Mutations in a minibinder designed against a DUF5839 family protein

A tyrosine midway along a short, aromatic-rich helix is the most distinctive residue of the site examined on this DUF5839 family protein from Enterocloster clostridioformis. Its ring offers both a flat nonpolar face and a hydroxyl.

Target sequence: MERARRFYEKYGVYKREIVIDEHGVLMDGYTTYLLMYEQGKDMVPVRRIRRQGIIAVFNEGGKPYQWEIPLKLIDKIALGDRVVVETFYGPQRVTVKEIIPLTKRTGRKVRRIEEKPN

Starting binder, 86 residues: MAFVVDDVEFDDELGFVITLRDANGDRVVRVVLRLDTSGVKRVGDTEYVPLNLGIDSDIKNAAERRAAFDAAIEALDDDDDDDDDD

All structures and binding effects were model predictions, so experiments might show something different. Each variant was built on and compared with the baseline, the best design up to that point. The starting binder could not be placed reliably on the target.

1. I73L, in the binder's helix, was predicted to leave the stability of the complex unchanged. Leucine only moves the branch point of a nonpolar side chain, and the binding mode remained uncertain. The mutation was not kept.

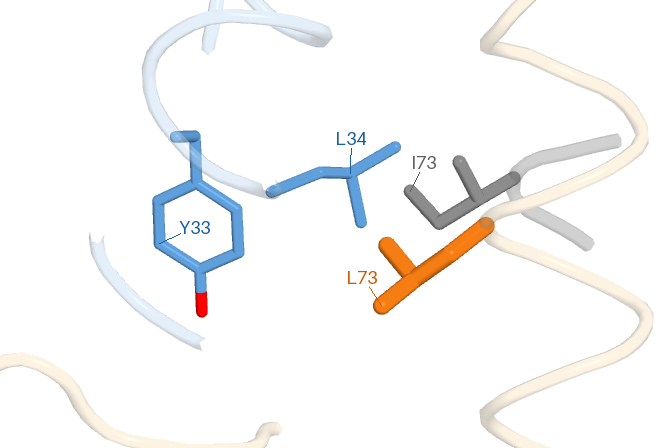
I73L near target Tyr33 and Leu34, with the old binder overlaid on the new pose and the old side chain gray, the new one orange and target residues blue. Throughout, dashed lines are the polar contacts of just the one model drawn; the description keeps to bonds found in a majority of the models.

2. F16W in the second strand, E47R in the fourth and D83S in the helix together had no appreciable predicted effect. They enlarged a ring, reversed one charge and removed another without producing a reliable pose, and were dropped.

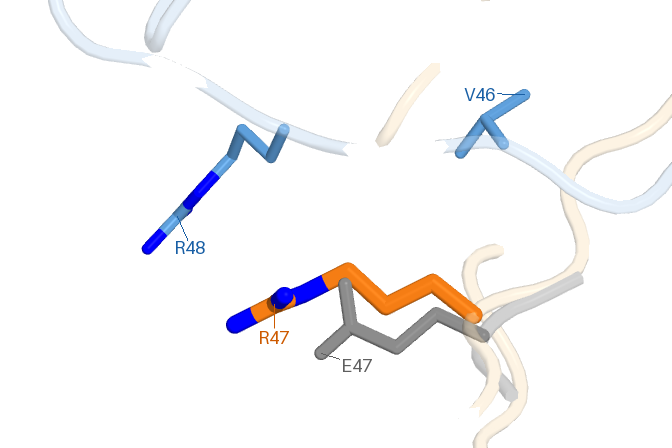
E47R with target Val46 and Arg48.

3. K41H and T46M, in the third and fourth strands, were predicted to destabilize the complex. Losing a threonine, which favors strands, may have weakened the binder's sheet, but there were no dependable contacts to explain the result. The baseline was retained.

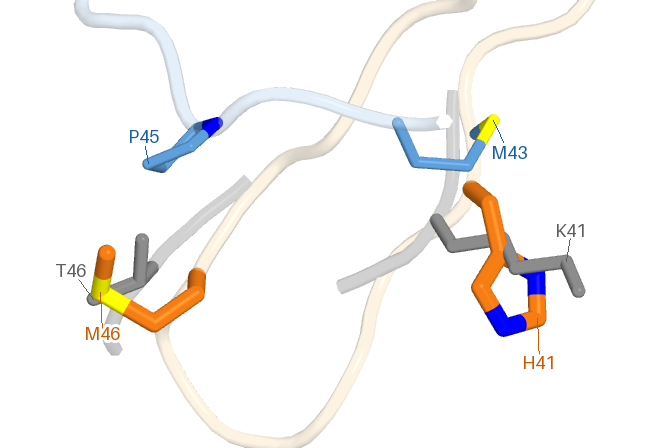
T46M and K41H with target Met43 and Pro45.

4. The adjacent helix mutations L76I and D77S made little difference to predicted stability. One reshaped a nonpolar side chain and the other removed a negative charge. The binder still lacked a defined position, and neither was kept.

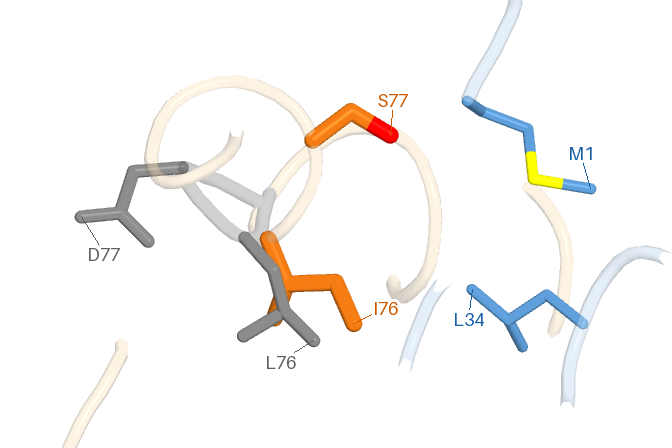
D77S and L76I near target Met1 and Leu34, with the old binder overlaid on the new pose.

5. With F16Y and R34N, in the second and third strands, the predicted complex was about as stable as before. Adding a ring hydroxyl and replacing a long cation with a short amide left the pose unresolved, so the starting design remained the baseline.

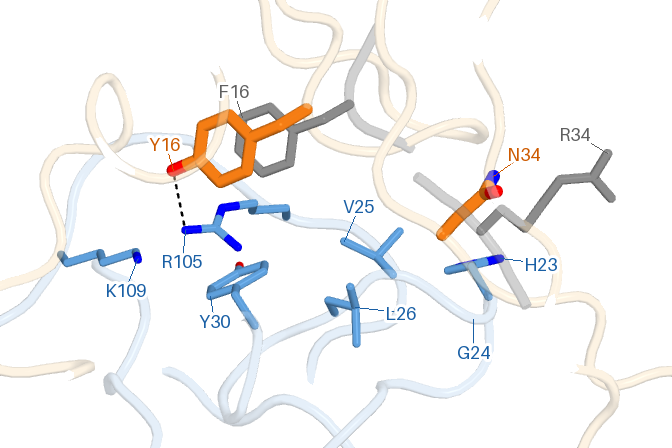
F16Y and R34N with target residues including Gly24, Val25, Leu26 and Tyr30.

6. G54I, in the fourth strand, was predicted to stabilize the complex. The binder now took up a defined pose, although its Ile54 made no persistent contact with the target. The benefit was therefore probably indirect: glycine is flexible, whereas β-branched isoleucine favors an extended backbone and may have firmed up the sheet. This variant became the baseline.

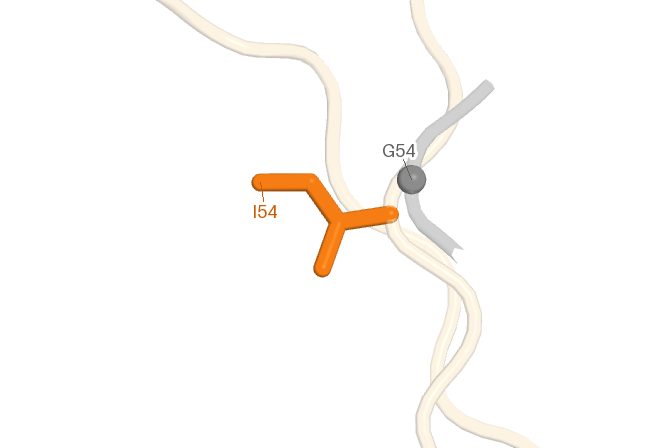
G54I, with no target residue close enough to be drawn.

7. F16V and L35F, in the second and third strands, were together predicted to stabilize the complex. Binder Phe16 had rested against target Leu26 and Tyr30, and the smaller valine reached only Tyr30. Binder Leu35 had contacted target Ile20, Leu26 and Tyr33, with a backbone hydrogen bond to Gly24. In the shifted pose, its replacement Phe35 lay among target Leu26, Tyr30, Tyr33 and Leu34.

Binder Phe10 also reached target Tyr30, and the backbone of binder Asp36 bonded to target Tyr33, while binder Leu53 and Leu76 lost contact with these tyrosines. Moving the ring from position 16 to 35 plausibly filled the nonpolar patch better, though the two contributions could not be separated. Both mutations were carried forward.

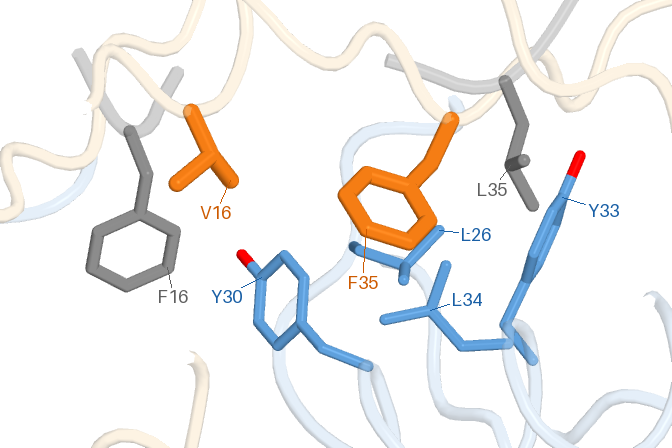
L35F and F16V with target Leu26, Tyr30, Tyr33 and Leu34, the old binder overlaid on the new pose.

8. D78R and D82G, both in the helix, left predicted stability about level. Binder Asp78 had formed a salt bridge with target Arg16 and hydrogen bonds to target Thr31 and the backbone of Gly29 and Tyr30, while lying close to the like-charged Asp28. Arginine gave these up and merely grazed target Arg3. Position 82 had no lasting contact in either form. A new salt bridge from binder Asp12 to target Arg51 may have offset part of the loss. The pair was not adopted.

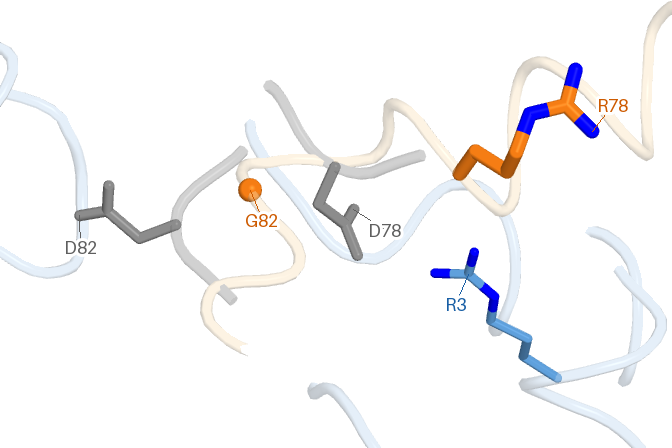
D78R and D82G near target Arg3, with the old binder overlaid on the new pose.

9. The combination of P50R in the fourth strand and D78E in the helix was predicted to stabilize the complex. Binder Arg50 kept the proline's contact with target Met43 and added a salt bridge to target Asp42. Binder Glu78 held none of the aspartate's contacts. Along the fourth strand, binder Glu47 met target Val46, and binder Leu53 both touched and hydrogen-bonded to target Tyr33. Proline lacks an amide hydrogen and distorts strands, so its removal may have let this one sit better, although neither mutation was tested alone. The variant became the baseline.

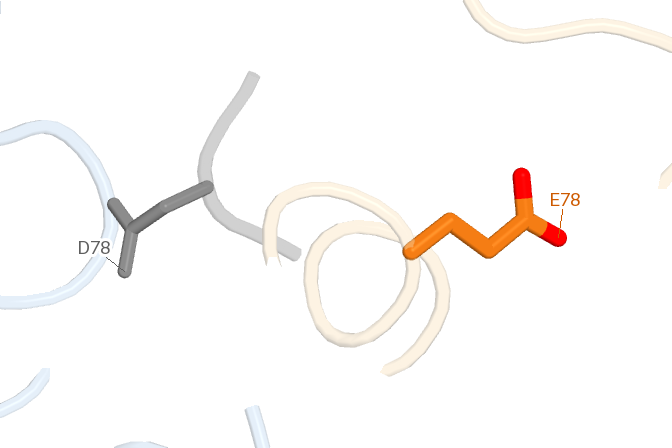
D78E, with the old binder overlaid on the new pose and no target residue close enough to be drawn.

10. D80E, in the helix, produced no clear change in predicted stability. Binder Asp80 had only brushed target Arg3. The longer glutamate lay against target Arg16 and hydrogen-bonded to the backbone of target Gly29, Tyr30 and Thr31, much as Asp78 once had. It also came near target Asp28, while binder Glu74 lost its salt bridge to target Arg5 and binder Leu76 left target Leu34. Gains and losses may have cancelled, and the mutation was set aside.

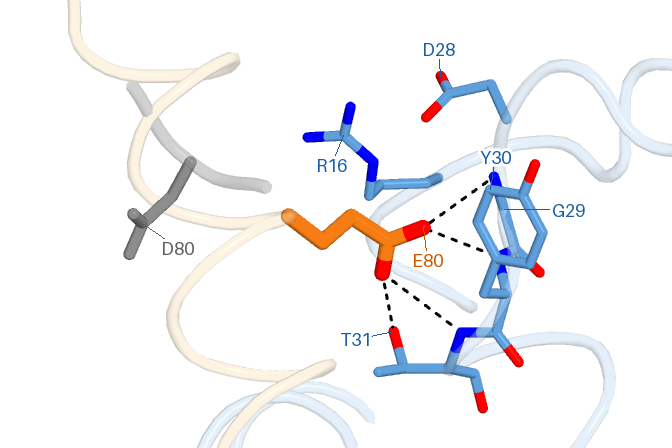
D80E with target Arg16, Asp28, Gly29, Tyr30 and Thr31, the old binder overlaid on the new pose.

11. D36T, in the third strand, was predicted to be neutral. Both residues bonded to target Tyr33 through the binder's backbone, which probably explains why the side chain mattered little. Asp36 was retained.

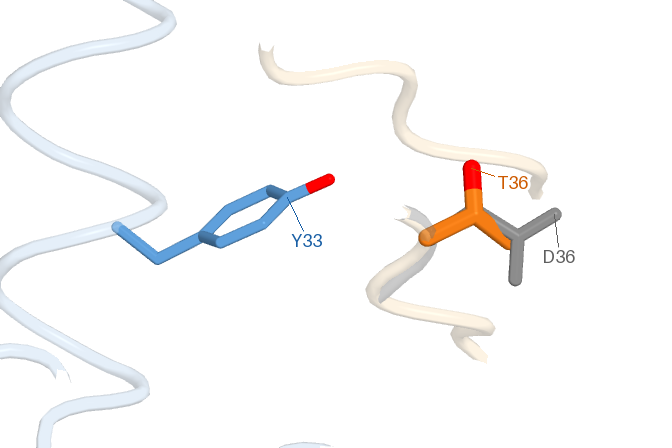
D36T with target Tyr33.

12. The helix mutations I73S and E74V neither stabilized nor destabilized the predicted complex appreciably. Binder Ile73 had lightly touched target Met1 and Leu34, whereas serine lay against Met1 and formed a backbone hydrogen bond with it. Valine could not keep the salt bridge from binder Glu74 to target Arg5. The pose shifted, separating binder Phe35 from target Tyr30 and Leu34 but bringing binder Leu33 onto target Leu26 and binder Phe10 onto target Arg105. These new contacts may have compensated, and the baseline stood.

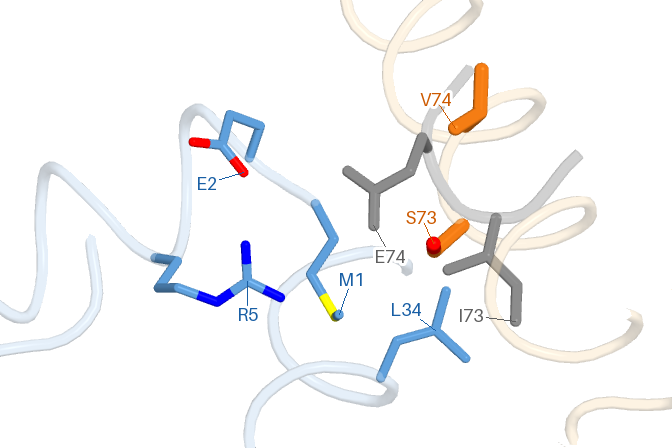
I73S and E74V with target Met1, Glu2, Arg5 and Leu34.

13. R50A, in the fourth strand, had little effect on predicted stability. Alanine lost the salt bridge to target Asp42 and only skimmed that residue and Met43. The bridge thus appeared dispensable, suggesting that any benefit at this position in variant 9 had come from removing proline. Arg50 stayed in the baseline.

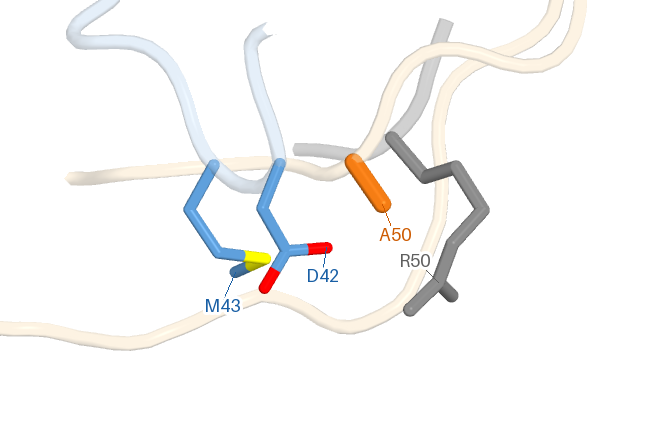
R50A with target Asp42 and Met43.

14. F35L and L51R, in the third and fourth strands, were predicted to destabilize the complex severely. Leucine at 35 returned to its earlier contacts with target Ile20, Gly24, Leu26 and Tyr33, giving up Tyr30 and Leu34. Binder Leu51 had nestled among target Tyr33, Met36, Tyr37 and Val44. Arginine instead lay against target Tyr37 and Asp42, with backbone hydrogen bonds to Tyr33 and Asp42. The pose shifted, and binder Phe10 left target Tyr30. Disturbing both nonpolar patches, one with a charged residue, was the likely cause, though each mutation's share was unknown. Both were discarded.

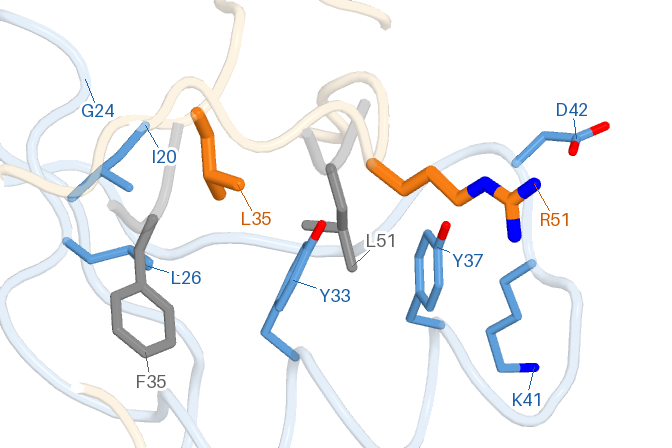
L51R and F35L with target residues including Leu26, Tyr33, Tyr37 and Asp42.

15. F35Y, in the third strand, was predicted to destabilize the complex. The ring still contacted target Leu26, Tyr30, Tyr33 and Leu34, but binder Val16 lost target Tyr30 and binder Leu76 lost target Leu34. As the only change, the hydroxyl probably crowded the patch or was costly to bury there. Phe35 was retained.

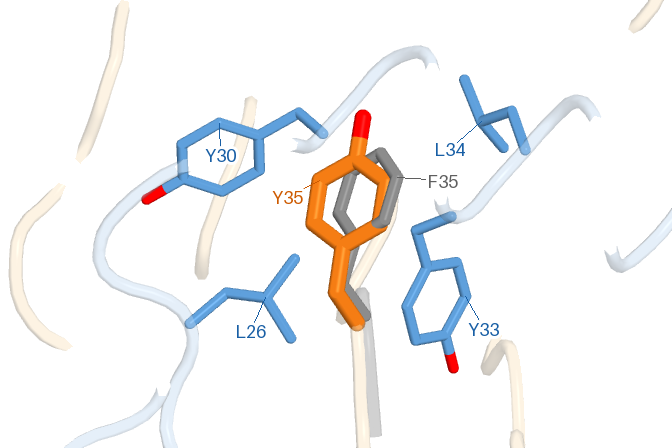
F35Y with target Leu26, Tyr30, Tyr33 and Leu34.

16. For F35E and R50V, in the third and fourth strands, the prediction was a less stable complex. Binder Glu35 left the patch around target Tyr30 and Tyr33 and touched only target Gly24. Binder Val50 kept target Met43 but lost the bridge to Asp42. The pose shifted, and binder Asp36 and Thr37 lost their hydrogen bonds to the target. Because alanine had been tolerated at 50, exchanging the ring at 35 for a charge was the likelier cause. The pair was not kept.

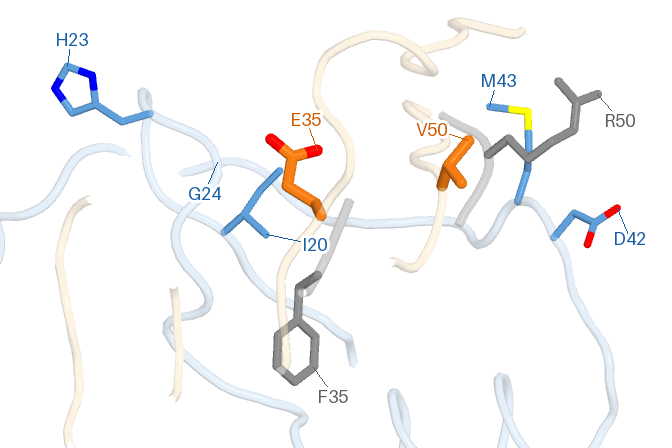
F35E and R50V near target Ile20, His23, Gly24, Asp42 and Met43, with the old binder overlaid on the new pose.

17. D77E and D80E in the helix, with D86N at the binder's C-terminus, were predicted to stabilize the complex. Binder Asp77 had only grazed target Met1 and Arg3, whereas Glu77 hydrogen-bonded to the target backbone from Met1 to Ala4. Binder Glu80 again bonded to the backbone from target Gly29 to Thr31, now with a salt bridge to target Arg16. Carboxylates suit the exposed amides at the start of a helix, and the extra methylene apparently brought them within reach.

Binder Asn86 lightly touched target Lys72, where the aspartate had made no stable contact. Elsewhere, binder Asp12 paired with target Arg51, and binder Glu74 lost target Arg5. Since D80E alone had been neutral, the gain seemed to require at least one of its companions. All three mutations entered the baseline.

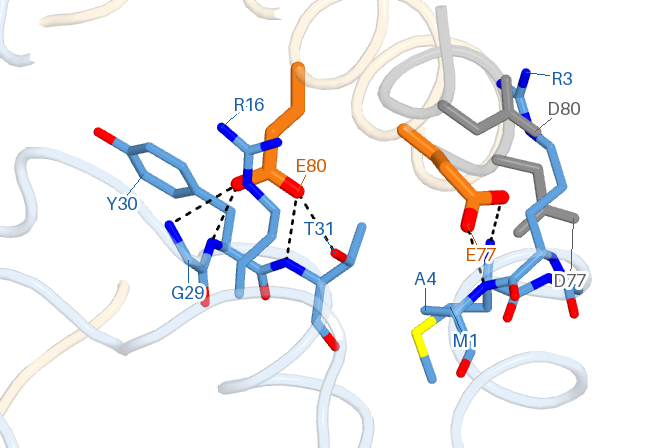
D77E and D80E with target Met1 to Ala4, Arg16 and Gly29 to Thr31.

18. N86A, at the C-terminus, left the predicted complex essentially as stable. The faint contact with target Lys72 disappeared and so had probably contributed little. This pointed to Glu77, perhaps together with Glu80, as the source of the preceding gain. Asn86 was retained.

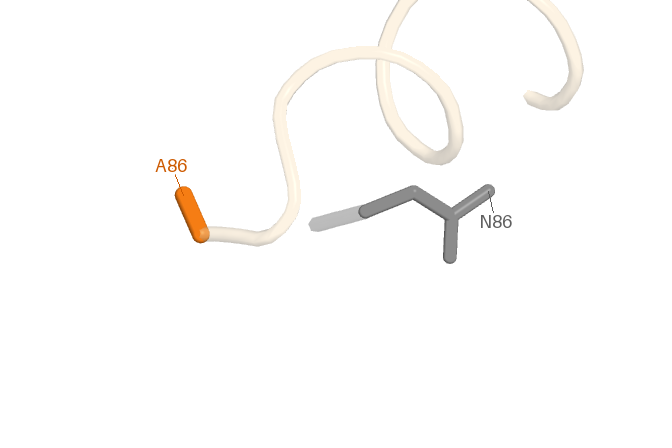
N86A, with the old binder overlaid on the new pose and no target residue close enough to be drawn.

The best design overall was variant 17, which carried F16V, L35F, P50R, G54I, D77E, D78E, D80E and D86N. It was predicted to form a far more stable complex than the starting binder, with a well-defined interface.

Final binder: MAFVVDDVEFDDELGVVITLRDANGDRVVRVVLRFDTSGVKRVGDTEYVRLNLIIDSDIKNAAERRAAFDAAIEALEEDEDDDDDN

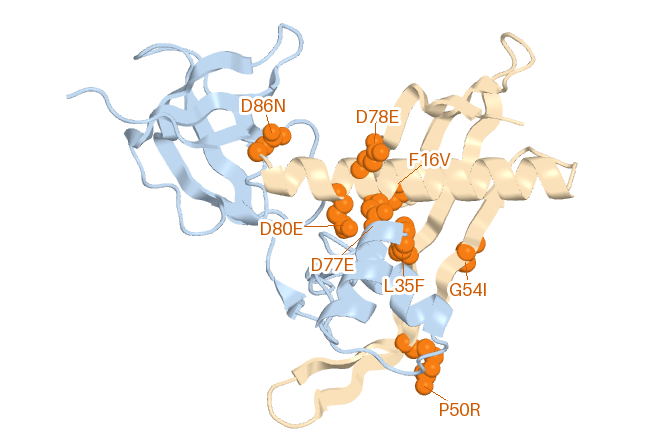
The whole final complex, with the target pale blue, the binder pale orange and side chains that differ from the start as orange spheres.

The predictions favored nonpolar side chains on both sides of target Tyr33. Binder position 35 did best with phenylalanine against target Leu26, Tyr30, Tyr33 and Leu34, with binder Phe10, Val16 and Leu76 also covering Tyr30. Binder Leu51 occupied the patch formed by target Tyr33, Met36, Tyr37 and Val44, and binder Leu53 lay alongside. The binder's fourth strand paired with the backbone of target Val44 and Val46, and was favored with isoleucine at 54 and without proline at 50.

Around this core, the predictions favored glutamates at binder positions 77 and 80, long enough to reach the target backbone at Met1 to Ala4 and Gly29 to Thr31. Binder Asp12, Asp81 and Asp84 met the surrounding basic residues, although individual salt bridges often appeared expendable. Positions 36, 50 and 86 tolerated the single substitutions tried. The changes to avoid were a hydroxyl at 35 and, on the evidence of paired mutations, a charge at 35 or 51 or a return to leucine at 35.